# Editing a minibinder against a LysR-family protein

The target is a LysR-family regulatory helix-turn-helix protein from Qipengyuania nanhaisediminis, possibly just one domain of it. The effects described here come from a structural model, so both structures and outcomes are unverified predictions.

Target sequence: MSKKRMETLRLIQLSAFVAAAEKGSVTEAARELGVHRSNVSRYIMDLEDWLSRPLTTDDVPLELTVYGRQFLPIAQQVIELLNDARASLPAAGQ

Starting binder, 83 residues: DEDAREEAERVYREVLDLAKGNEPIAVIFALLVDAIRGEDDDDDFIDEEVVLAALKSLARRIRGDPELYRLLERFIRVVEESQ

In silico complex, binder last:
Amino acid sequence: MSKKRMETLRLIQLSAFVAAAEKGSVTEAARELGVHRSNVSRYIMDLEDWLSRPLTTDDVPLELTVYGRQFLPIAQQVIELLNDARASLPAAGQ
Amino acid sequence: DEDAREEAERVYREVLDLAKGNEPIAVIFALLVDAIRGEDDDDDFIDEEVVLAALKSLARRIRGDPELYRLLERFIRVVEESQ
């Protein structure tokens, strides 16, 4: 279980955290991603498990931990790099 | 090739140790490792070719860190040989 969580990082987990942080709202992130709010919360928890550090508090409105504020630009950079890479590939005509 | 997978995991752990001050590299490596393992049941699949292209783009930004750059090149070679 914990060993699997340490090795399994999924793009949706990053996307869920970034959307929630940018919107300041799990509800708005869920709307943007087209999933239920509970899925967003789970994706963020799985990402926290992978990092072994909390990113958000359980507060409403959404608040980031100190590490969450440090990780956010990193997550944004990764998503940007993946988007740019996808656009630069010959088969990326969508 | 299980030997190639074992080598990829060794390089992954080495990159994590060296990338403490450069977490974007660690995150991208983690995504690439997941893509290489090919768990076909996941609908949130990232194209291995996209992740590799992103890693190569990031490597251009870290040319000033030769130890990390060499590890990235080694990892890229392992991925390309496993195809």

The site is largely hydrophobic. The binder's helix 2 initially lies against target Leu9, Arg10, Leu14, Trp50, Phe71, Ile74 and Val78, while helix 3 meets target Leu11 and the helical stretch from Leu81 to Arg86.

Each round edits the parent sequence, the best design so far, and is compared with it. Edited residues are always the binder's, and the residues they touch are the target's.

## The two contact helices and their surroundings

Round 1 changes tyrosine 12 to phenylalanine, glutamate 39 to aspartate and leucine 58 to lysine. The old residues graze Trp50, Lys4 and Leu81, respectively. Would you expect these edits to destabilise the complex?

Prediction: Yes, it is likely destabilised, and the parent stays. No reliable pose emerges. A charge beside target Leu81 may be unwelcome, but any edit could be responsible.

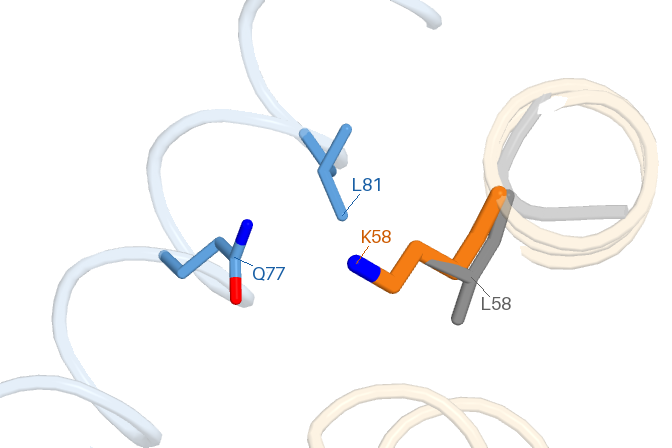
Leucine 58 to lysine near target Gln77 and Leu81, with the old side chain gray, the new one orange and target residues blue. Here and below, any dashes link polar atoms that lie close in one sampled model; only those that persist from model to model count as bonds in the text.

Round 2 changes leucine 18 to alanine, proline 24 to valine and glutamate 49 to arginine. Leu18 has no lasting contact, Pro24 rests on Ile74, and Glu49 on Leu89. Should you prioritize this variant?

Prediction: Yes; modelled binding rises, and it becomes the parent. Val24 reaches Gln77 as well as Ile74, binder Ile28 gains Leu81, and Arg49 only skims Leu89 and Pro90. Broader packing by helix 2 may explain the gain.

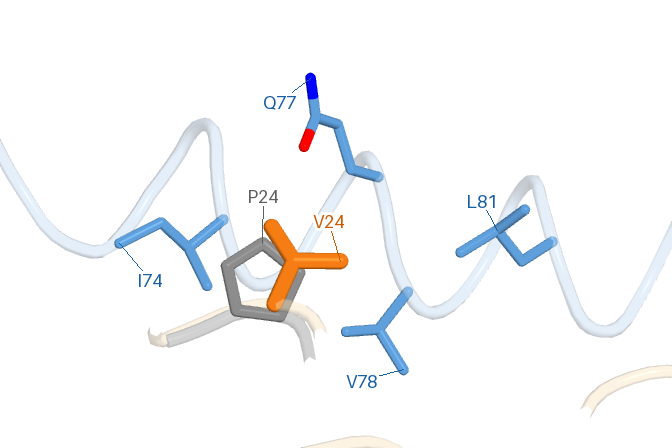
Proline 24 to valine, with target Ile74, Gln77, Val78 and Leu81.

Round 3 changes valine 27 to isoleucine, arginine 49 to serine and alanine 53 to phenylalanine. Val27 nestles among Leu9, Leu14, Trp50, Phe71 and Val78; the other two brush the region around Leu89. Would the complex be more or less stable?

Prediction: Much less stable, so the parent stays. Ile27 loses Trp50, while Phe53 lies against Ala85, Ser88 and Leu89. The added bulk may keep the helices from settling.

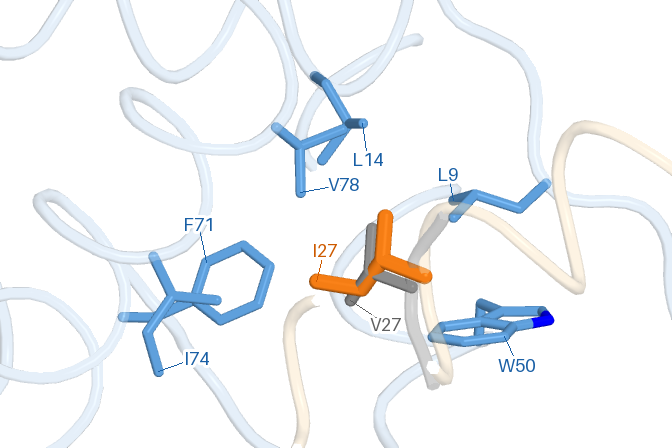
Valine 27 to isoleucine, with target Leu9, Leu14, Trp50, Phe71, Ile74 and Val78.

Round 4 changes valine 24 to alanine, leucine 31 to lysine and glutamate 39 to glutamine. Val24 touches Ile74 and Gln77, Leu31 contacts Leu9 through Leu11 and Leu14, and Glu39 forms a salt bridge with Lys4. True or false: binding changes very little.

Prediction: False; computed binding deteriorates sharply, and the parent stays. The model cannot place the binder confidently. Burying lysine among leucines is a plausible cause, though the other edits may contribute.

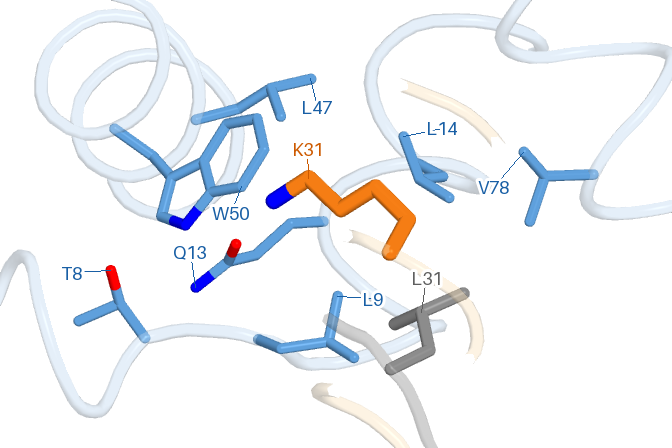
Leucine 31 to lysine, with target residues including Leu9, Leu14, Trp50 and Val78.

Round 5 changes valine 24 to arginine and aspartate 34 to glutamate. Val24 meets Ile74 and Gln77, and Asp34 meets Thr8. What is the likely effect?

Prediction: Likely no real change, and the parent stays. The binder shifts, with Arg24 keeping Ile74 and Glu34 reaching Leu9 and Trp50. Gains and losses along helix 2 may cancel.

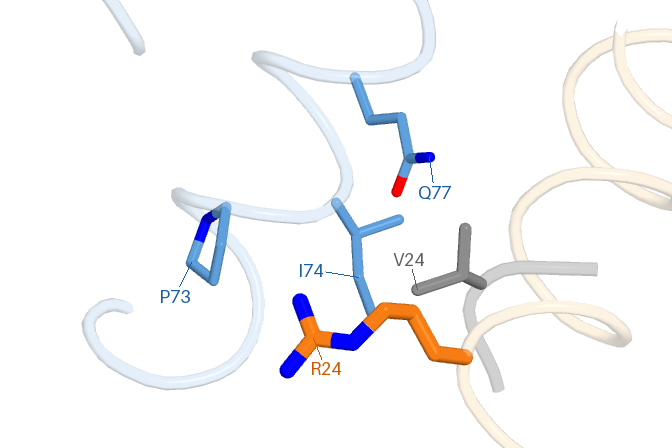
Valine 24 to arginine near target Pro73, Ile74 and Gln77, with the old binder laid onto the new pose.

Round 6 changes leucine 31 to isoleucine and aspartate 34 to alanine. Leu31 sits against Leu9 through Leu11 and Leu14, and Asp34 against Thr8. Does this pair improve binding, or is it a liability?

Prediction: It improves modelled binding and is carried forward. Ile31 keeps the three leucines, Ala34 keeps Thr8, and binder Ala30 gains a backbone hydrogen bond with Leu9. The pair may let helix 2 approach this target loop more closely.

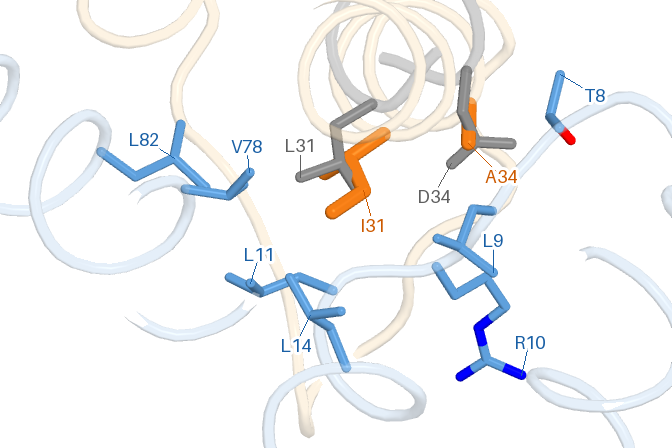
Leucine 31 to isoleucine and aspartate 34 to alanine, with target residues including Thr8, Leu9, Leu11 and Leu14.

## Around the loop between helices 2 and 3

Round 7 changes aspartate 41 to glutamine, phenylalanine 45 to leucine and arginine 49 to leucine. Asp41 pairs with Arg10, Phe45 grazes Arg86, and Arg49 lies on Leu89. Would you expect a destabilised complex?

Prediction: Yes, stability likely falls, and the parent stays. Leu45 gains Leu11 and a backbone hydrogen bond to Arg86, and Leu49 keeps Leu89. However, binder positions 41 and 44 lose salt bridges to Arg10, which a new one from Asp42 may not offset.

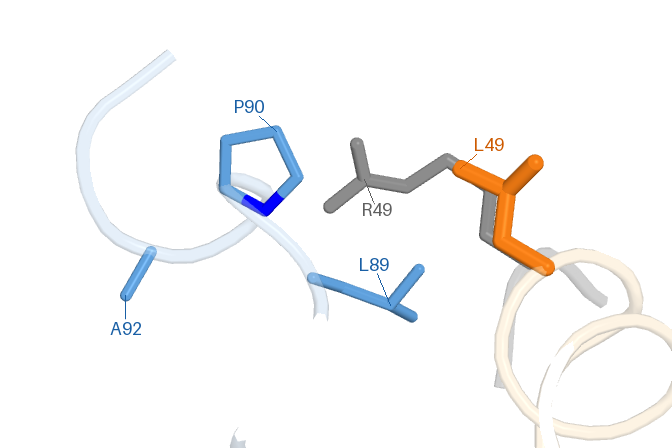
Arginine 49 to leucine, with target Leu89, Pro90 and Ala92.

Round 8 changes glutamate 39 to glycine, phenylalanine 45 to serine and arginine 61 to serine. Glu39 hydrogen-bonds to Thr8, Phe45 brushes Arg86, and Arg61 leans on Leu81. Is this variant a priority to make?

Prediction: No; expected binding falls, and the parent stays. The pose moves, and none of the new residues holds a contact, probably because they are too short.

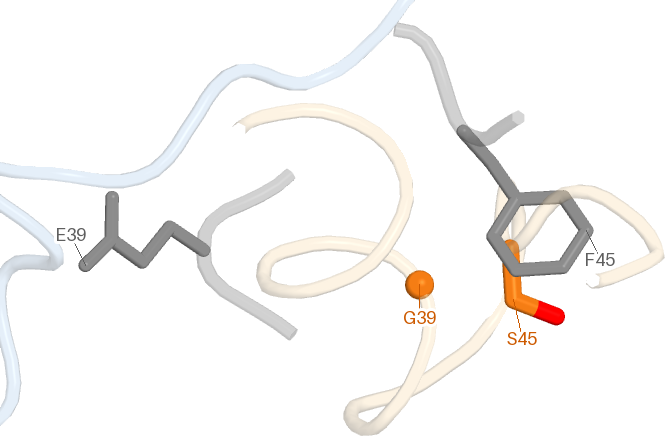
Glutamate 39 to glycine and phenylalanine 45 to serine, with the old binder laid onto the new pose and no target residue close enough to draw.

## The face of helix 2 and neighbouring positions

Round 9 changes only alanine 35 to leucine. Ala35 makes no consistent contact. Would the complex be more or less stable?

Prediction: More stable, and this becomes the parent. Leu35 reaches Leu9, Arg10 and Leu11. The pose shifts, bringing binder Val27 onto Ile74, Ile28 onto Gln77 and Ile31 onto Trp50, while binder Tyr12 and Glu23 lose hydrogen bonds. The gain belongs to this single edit, whose longer side chain probably bridges a gap to the target loop.

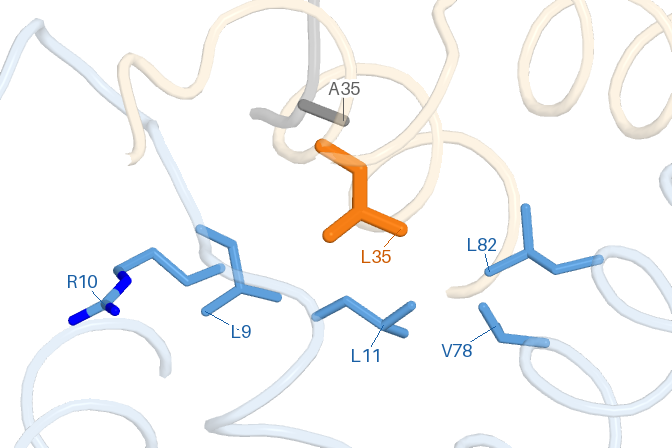
Alanine 35 to leucine near target Leu9, Arg10, Leu11, Val78 and Leu82, with the old binder laid onto the new pose.

Round 10 changes alanine 30 to glutamate, aspartate 41 to tyrosine and leucine 58 to lysine. Ala30 skims Trp50, Asp41 skims Arg10, and Leu58 has no regular partner. True or false: binding changes very little.

Prediction: False; modelled binding drops steeply, and the parent stays. Glu30 still skims Trp50, and Tyr41 holds no contact. Lys58 meets Leu81 while binder Arg61 loses it, so the lysine may displace a useful neighbour.

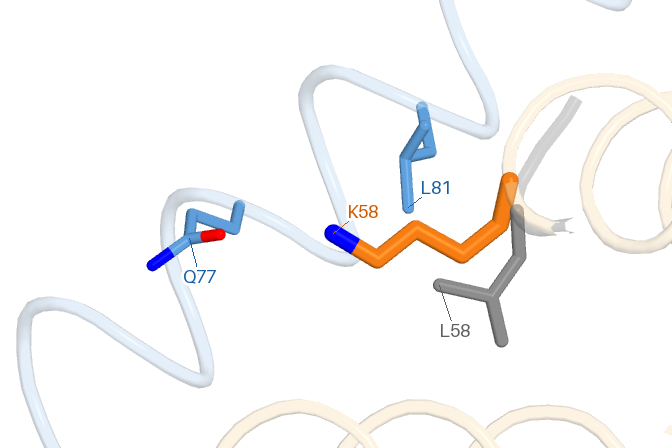
Leucine 58 to lysine, with target Gln77 and Leu81.

Round 11 changes aspartate 1 to serine and alanine 30 to lysine. Asp1 has no lasting contact, and Ala30 lightly touches Trp50. What is the likely effect?

Prediction: Likely a gain in binding, and both edits are kept. Their own contacts are unchanged, though binder Arg61 gains a hydrogen bond to Gln77. The contacts offer no clear explanation.

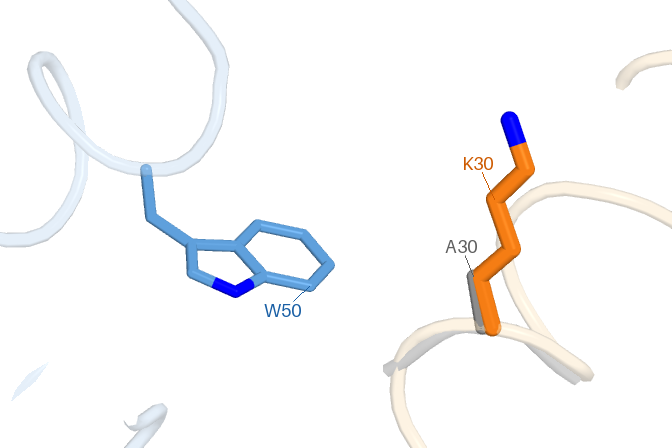
Alanine 30 to lysine, beside target Trp50.

Round 12 changes valine 24 to threonine, leucine 35 to glutamine and arginine 49 to alanine. Val24 rests on Ile74, Leu35 covers Leu9 through Leu11, and Arg49 grazes Leu89 and Ala92. Is this an improvement or a liability?

Prediction: Neither; computed binding is about the same, and the parent stays. Thr24 keeps Ile74. Gln35 hydrogen-bonds to the backbone of Leu9, which may compensate for lost packing.

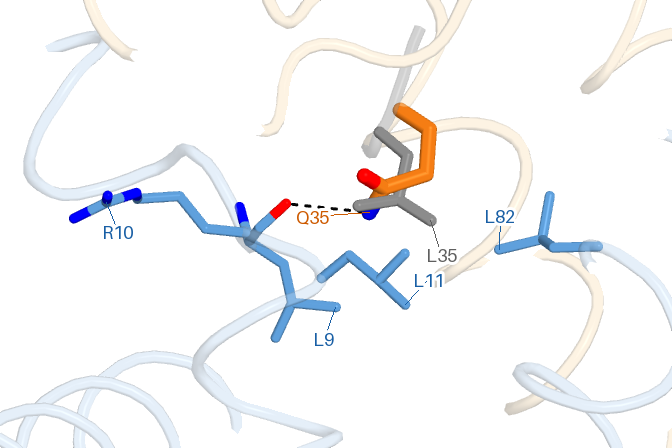
Leucine 35 to glutamine, with target Leu9, Arg10, Leu11 and Leu82.

Round 13 changes leucine 35 to alanine and arginine 61 to valine. Leu35 spans Leu9 through Leu11, while Arg61 bonds to Gln77 and lies on Leu81. Would you expect this to destabilise the complex?

Prediction: Yes, likely by a large margin, and the parent stays. Both shorter side chains lose their contacts. Round 9 suggests that position 35 accounts for at least part of the loss.

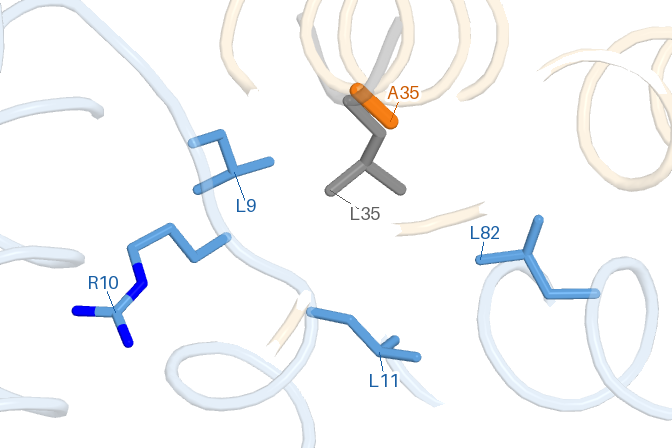
Leucine 35 to alanine, with target Leu9, Arg10, Leu11 and Leu82.

## Helix 3 and its packing partner, helix 2

Round 14 changes aspartate 47 to phenylalanine, alanine 53 to glycine and serine 57 to glycine. Asp47 has no steady partner, Ala53 sits on Ala85, and Ser57 brushes Leu81. Should you prioritize this variant?

Prediction: Yes; expected binding rises, making it the parent. Phe47 settles against Leu11, and binder Val51 gains Leu82. The ring adds hydrophobic contact, and the glycines, which hardly touch the target, may let helix 3 sit closer.

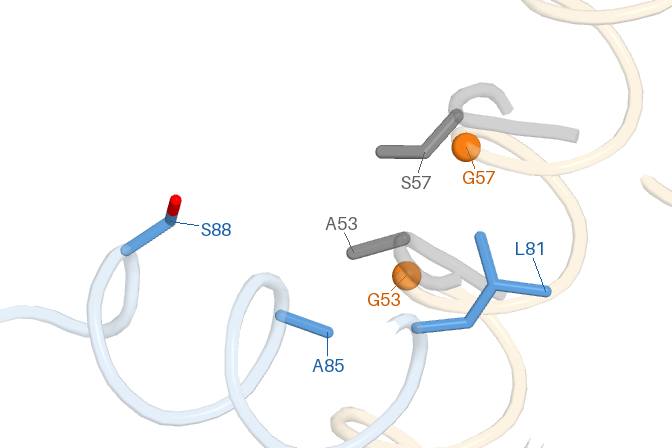
Alanine 53 to glycine and serine 57 to glycine, with target Leu81, Ala85 and Ser88.

Round 15 changes arginine 37 to tyrosine and isoleucine 46 to asparagine. Arg37 grazes Glu7 and Thr8, and Ile46 grazes Leu89. Would the complex be more or less stable?

Prediction: About equally stable, so the parent stays. Tyr37 skims Thr8 and Asn46 holds no contact, suggesting that both positions are peripheral in this pose.

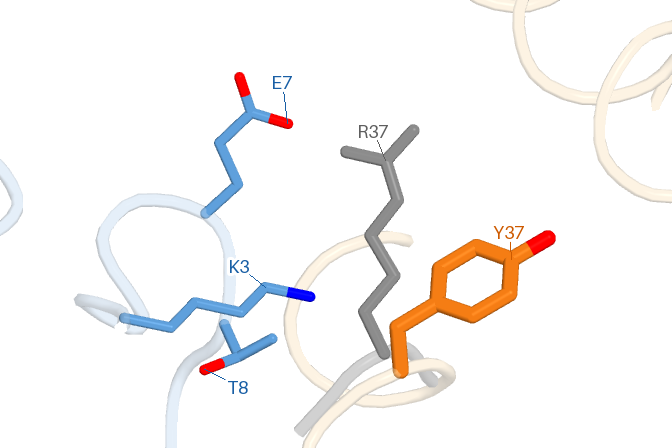
Arginine 37 to tyrosine, with target Lys3, Glu7 and Thr8.

Round 16 changes valine 27 to methionine, glycine 38 to threonine and the binder's valine 78 to leucine. Val27 touches Ile74, Gly38 brushes Thr8 through Arg10, and binder Val78 has no stable contact. True or false: binding changes very little.

Prediction: True in the model, and the parent stays. Met27 adds Leu51 and Phe71, but binder Ala34 loses Thr8 and its backbone bond with Leu9, perhaps an even trade.

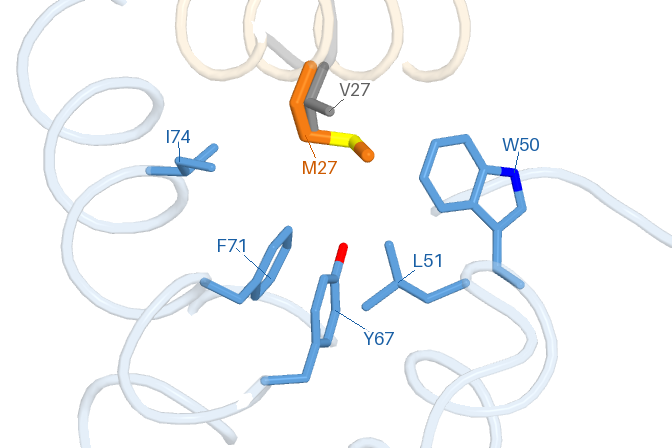
Valine 27 to methionine, with target Trp50, Leu51, Tyr67, Phe71 and Ile74.

Round 17 changes leucine 35 to phenylalanine, alanine 54 to leucine and glycine 57 to aspartate. Leu35 covers Leu9 through Leu11, Ala54 fits against Leu81 and Leu82, and Gly57 skims Leu81. What is the likely effect?

Prediction: Likely a large loss in binding, and the parent stays. No trustworthy pose is found. All three side chains grow, so crowding is plausible.

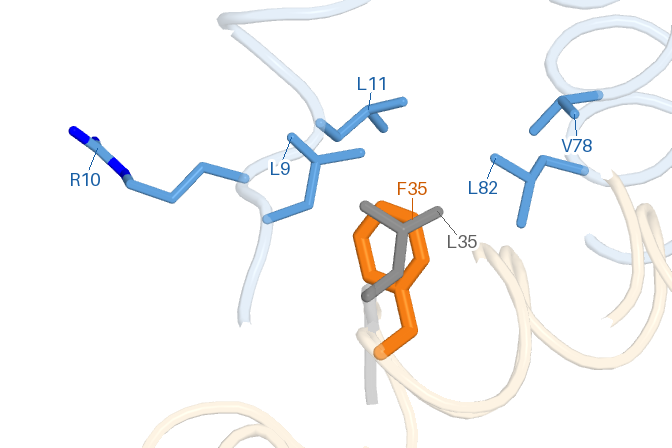
Leucine 35 to phenylalanine near target Leu9, Arg10, Leu11, Val78 and Leu82, with the variant laid onto the earlier design's pose.

Round 18 changes leucine 32 to histidine, phenylalanine 47 to tyrosine and glycine 53 to isoleucine. Leu32 contacts Leu82, Phe47 contacts Leu11, and Gly53 grazes Ala85. Does this improve binding, or is it a liability?

Prediction: It is a severe liability in the model, and the parent stays. The binder's placement becomes uncertain. Polar groups beside target leucines, or bulk at position 53, could be responsible.

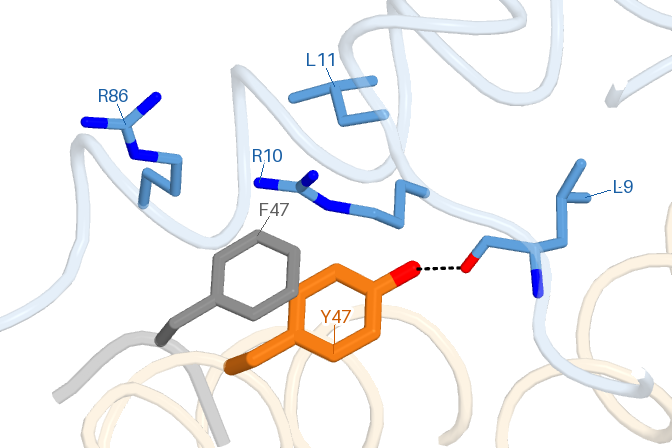
Phenylalanine 47 to tyrosine, with target Leu9, Arg10, Leu11 and Arg86.

## What this target wants from a binder

The best design comes from round 14 and also carries the edits of rounds 2, 6, 9 and 11. It is predicted to bind far better than the start, with a confidently modelled interface.

Final sequence: SEDAREEAERVYREVLDAAKGNEVIAVIFKILVALIRGEDDDDDFIFERVVLGALKGLARRIRGDPELYRLLERFIRVVEESQ

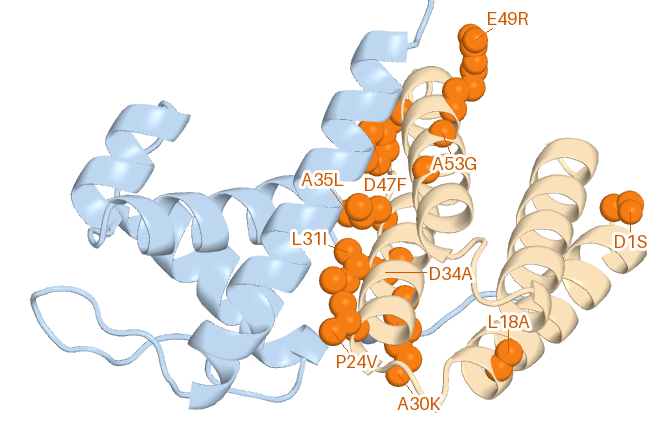
The final complex, with the target pale blue, the binder pale orange and side chains that differ from the start as orange spheres.

The predictions favor a hydrophobic face on helix 2. Binder Val24, Val27, Ile28, Ile31 and Leu32 cover target Trp50, Phe71, Ile74, Val78 and Leu82, while Ala34 hydrogen-bonds backbone to backbone with target Leu9. Position 35 needs enough length to reach that loop. Leucine there is the only edit tested alone, though glutamine appears tolerated.

On helix 3, they favor binder Phe47 against target Leu11, Val50 and Val51 against target Leu82, and small residues at 53, 54 and 57. Binder Leu58 and Arg61 cover target Leu81, with the arginine also bonding to target Gln77 and Glu80. Binder positions 24, 37, 46 and 49 appear more permissive.

The predictions discourage lysine at binder 31 or 58, histidine at 32, an aromatic ring at 35, bulk at 53 or 54, and shortening 35 or 61. Each warning comes from combined edits, so it marks a likely risk without isolating a cause.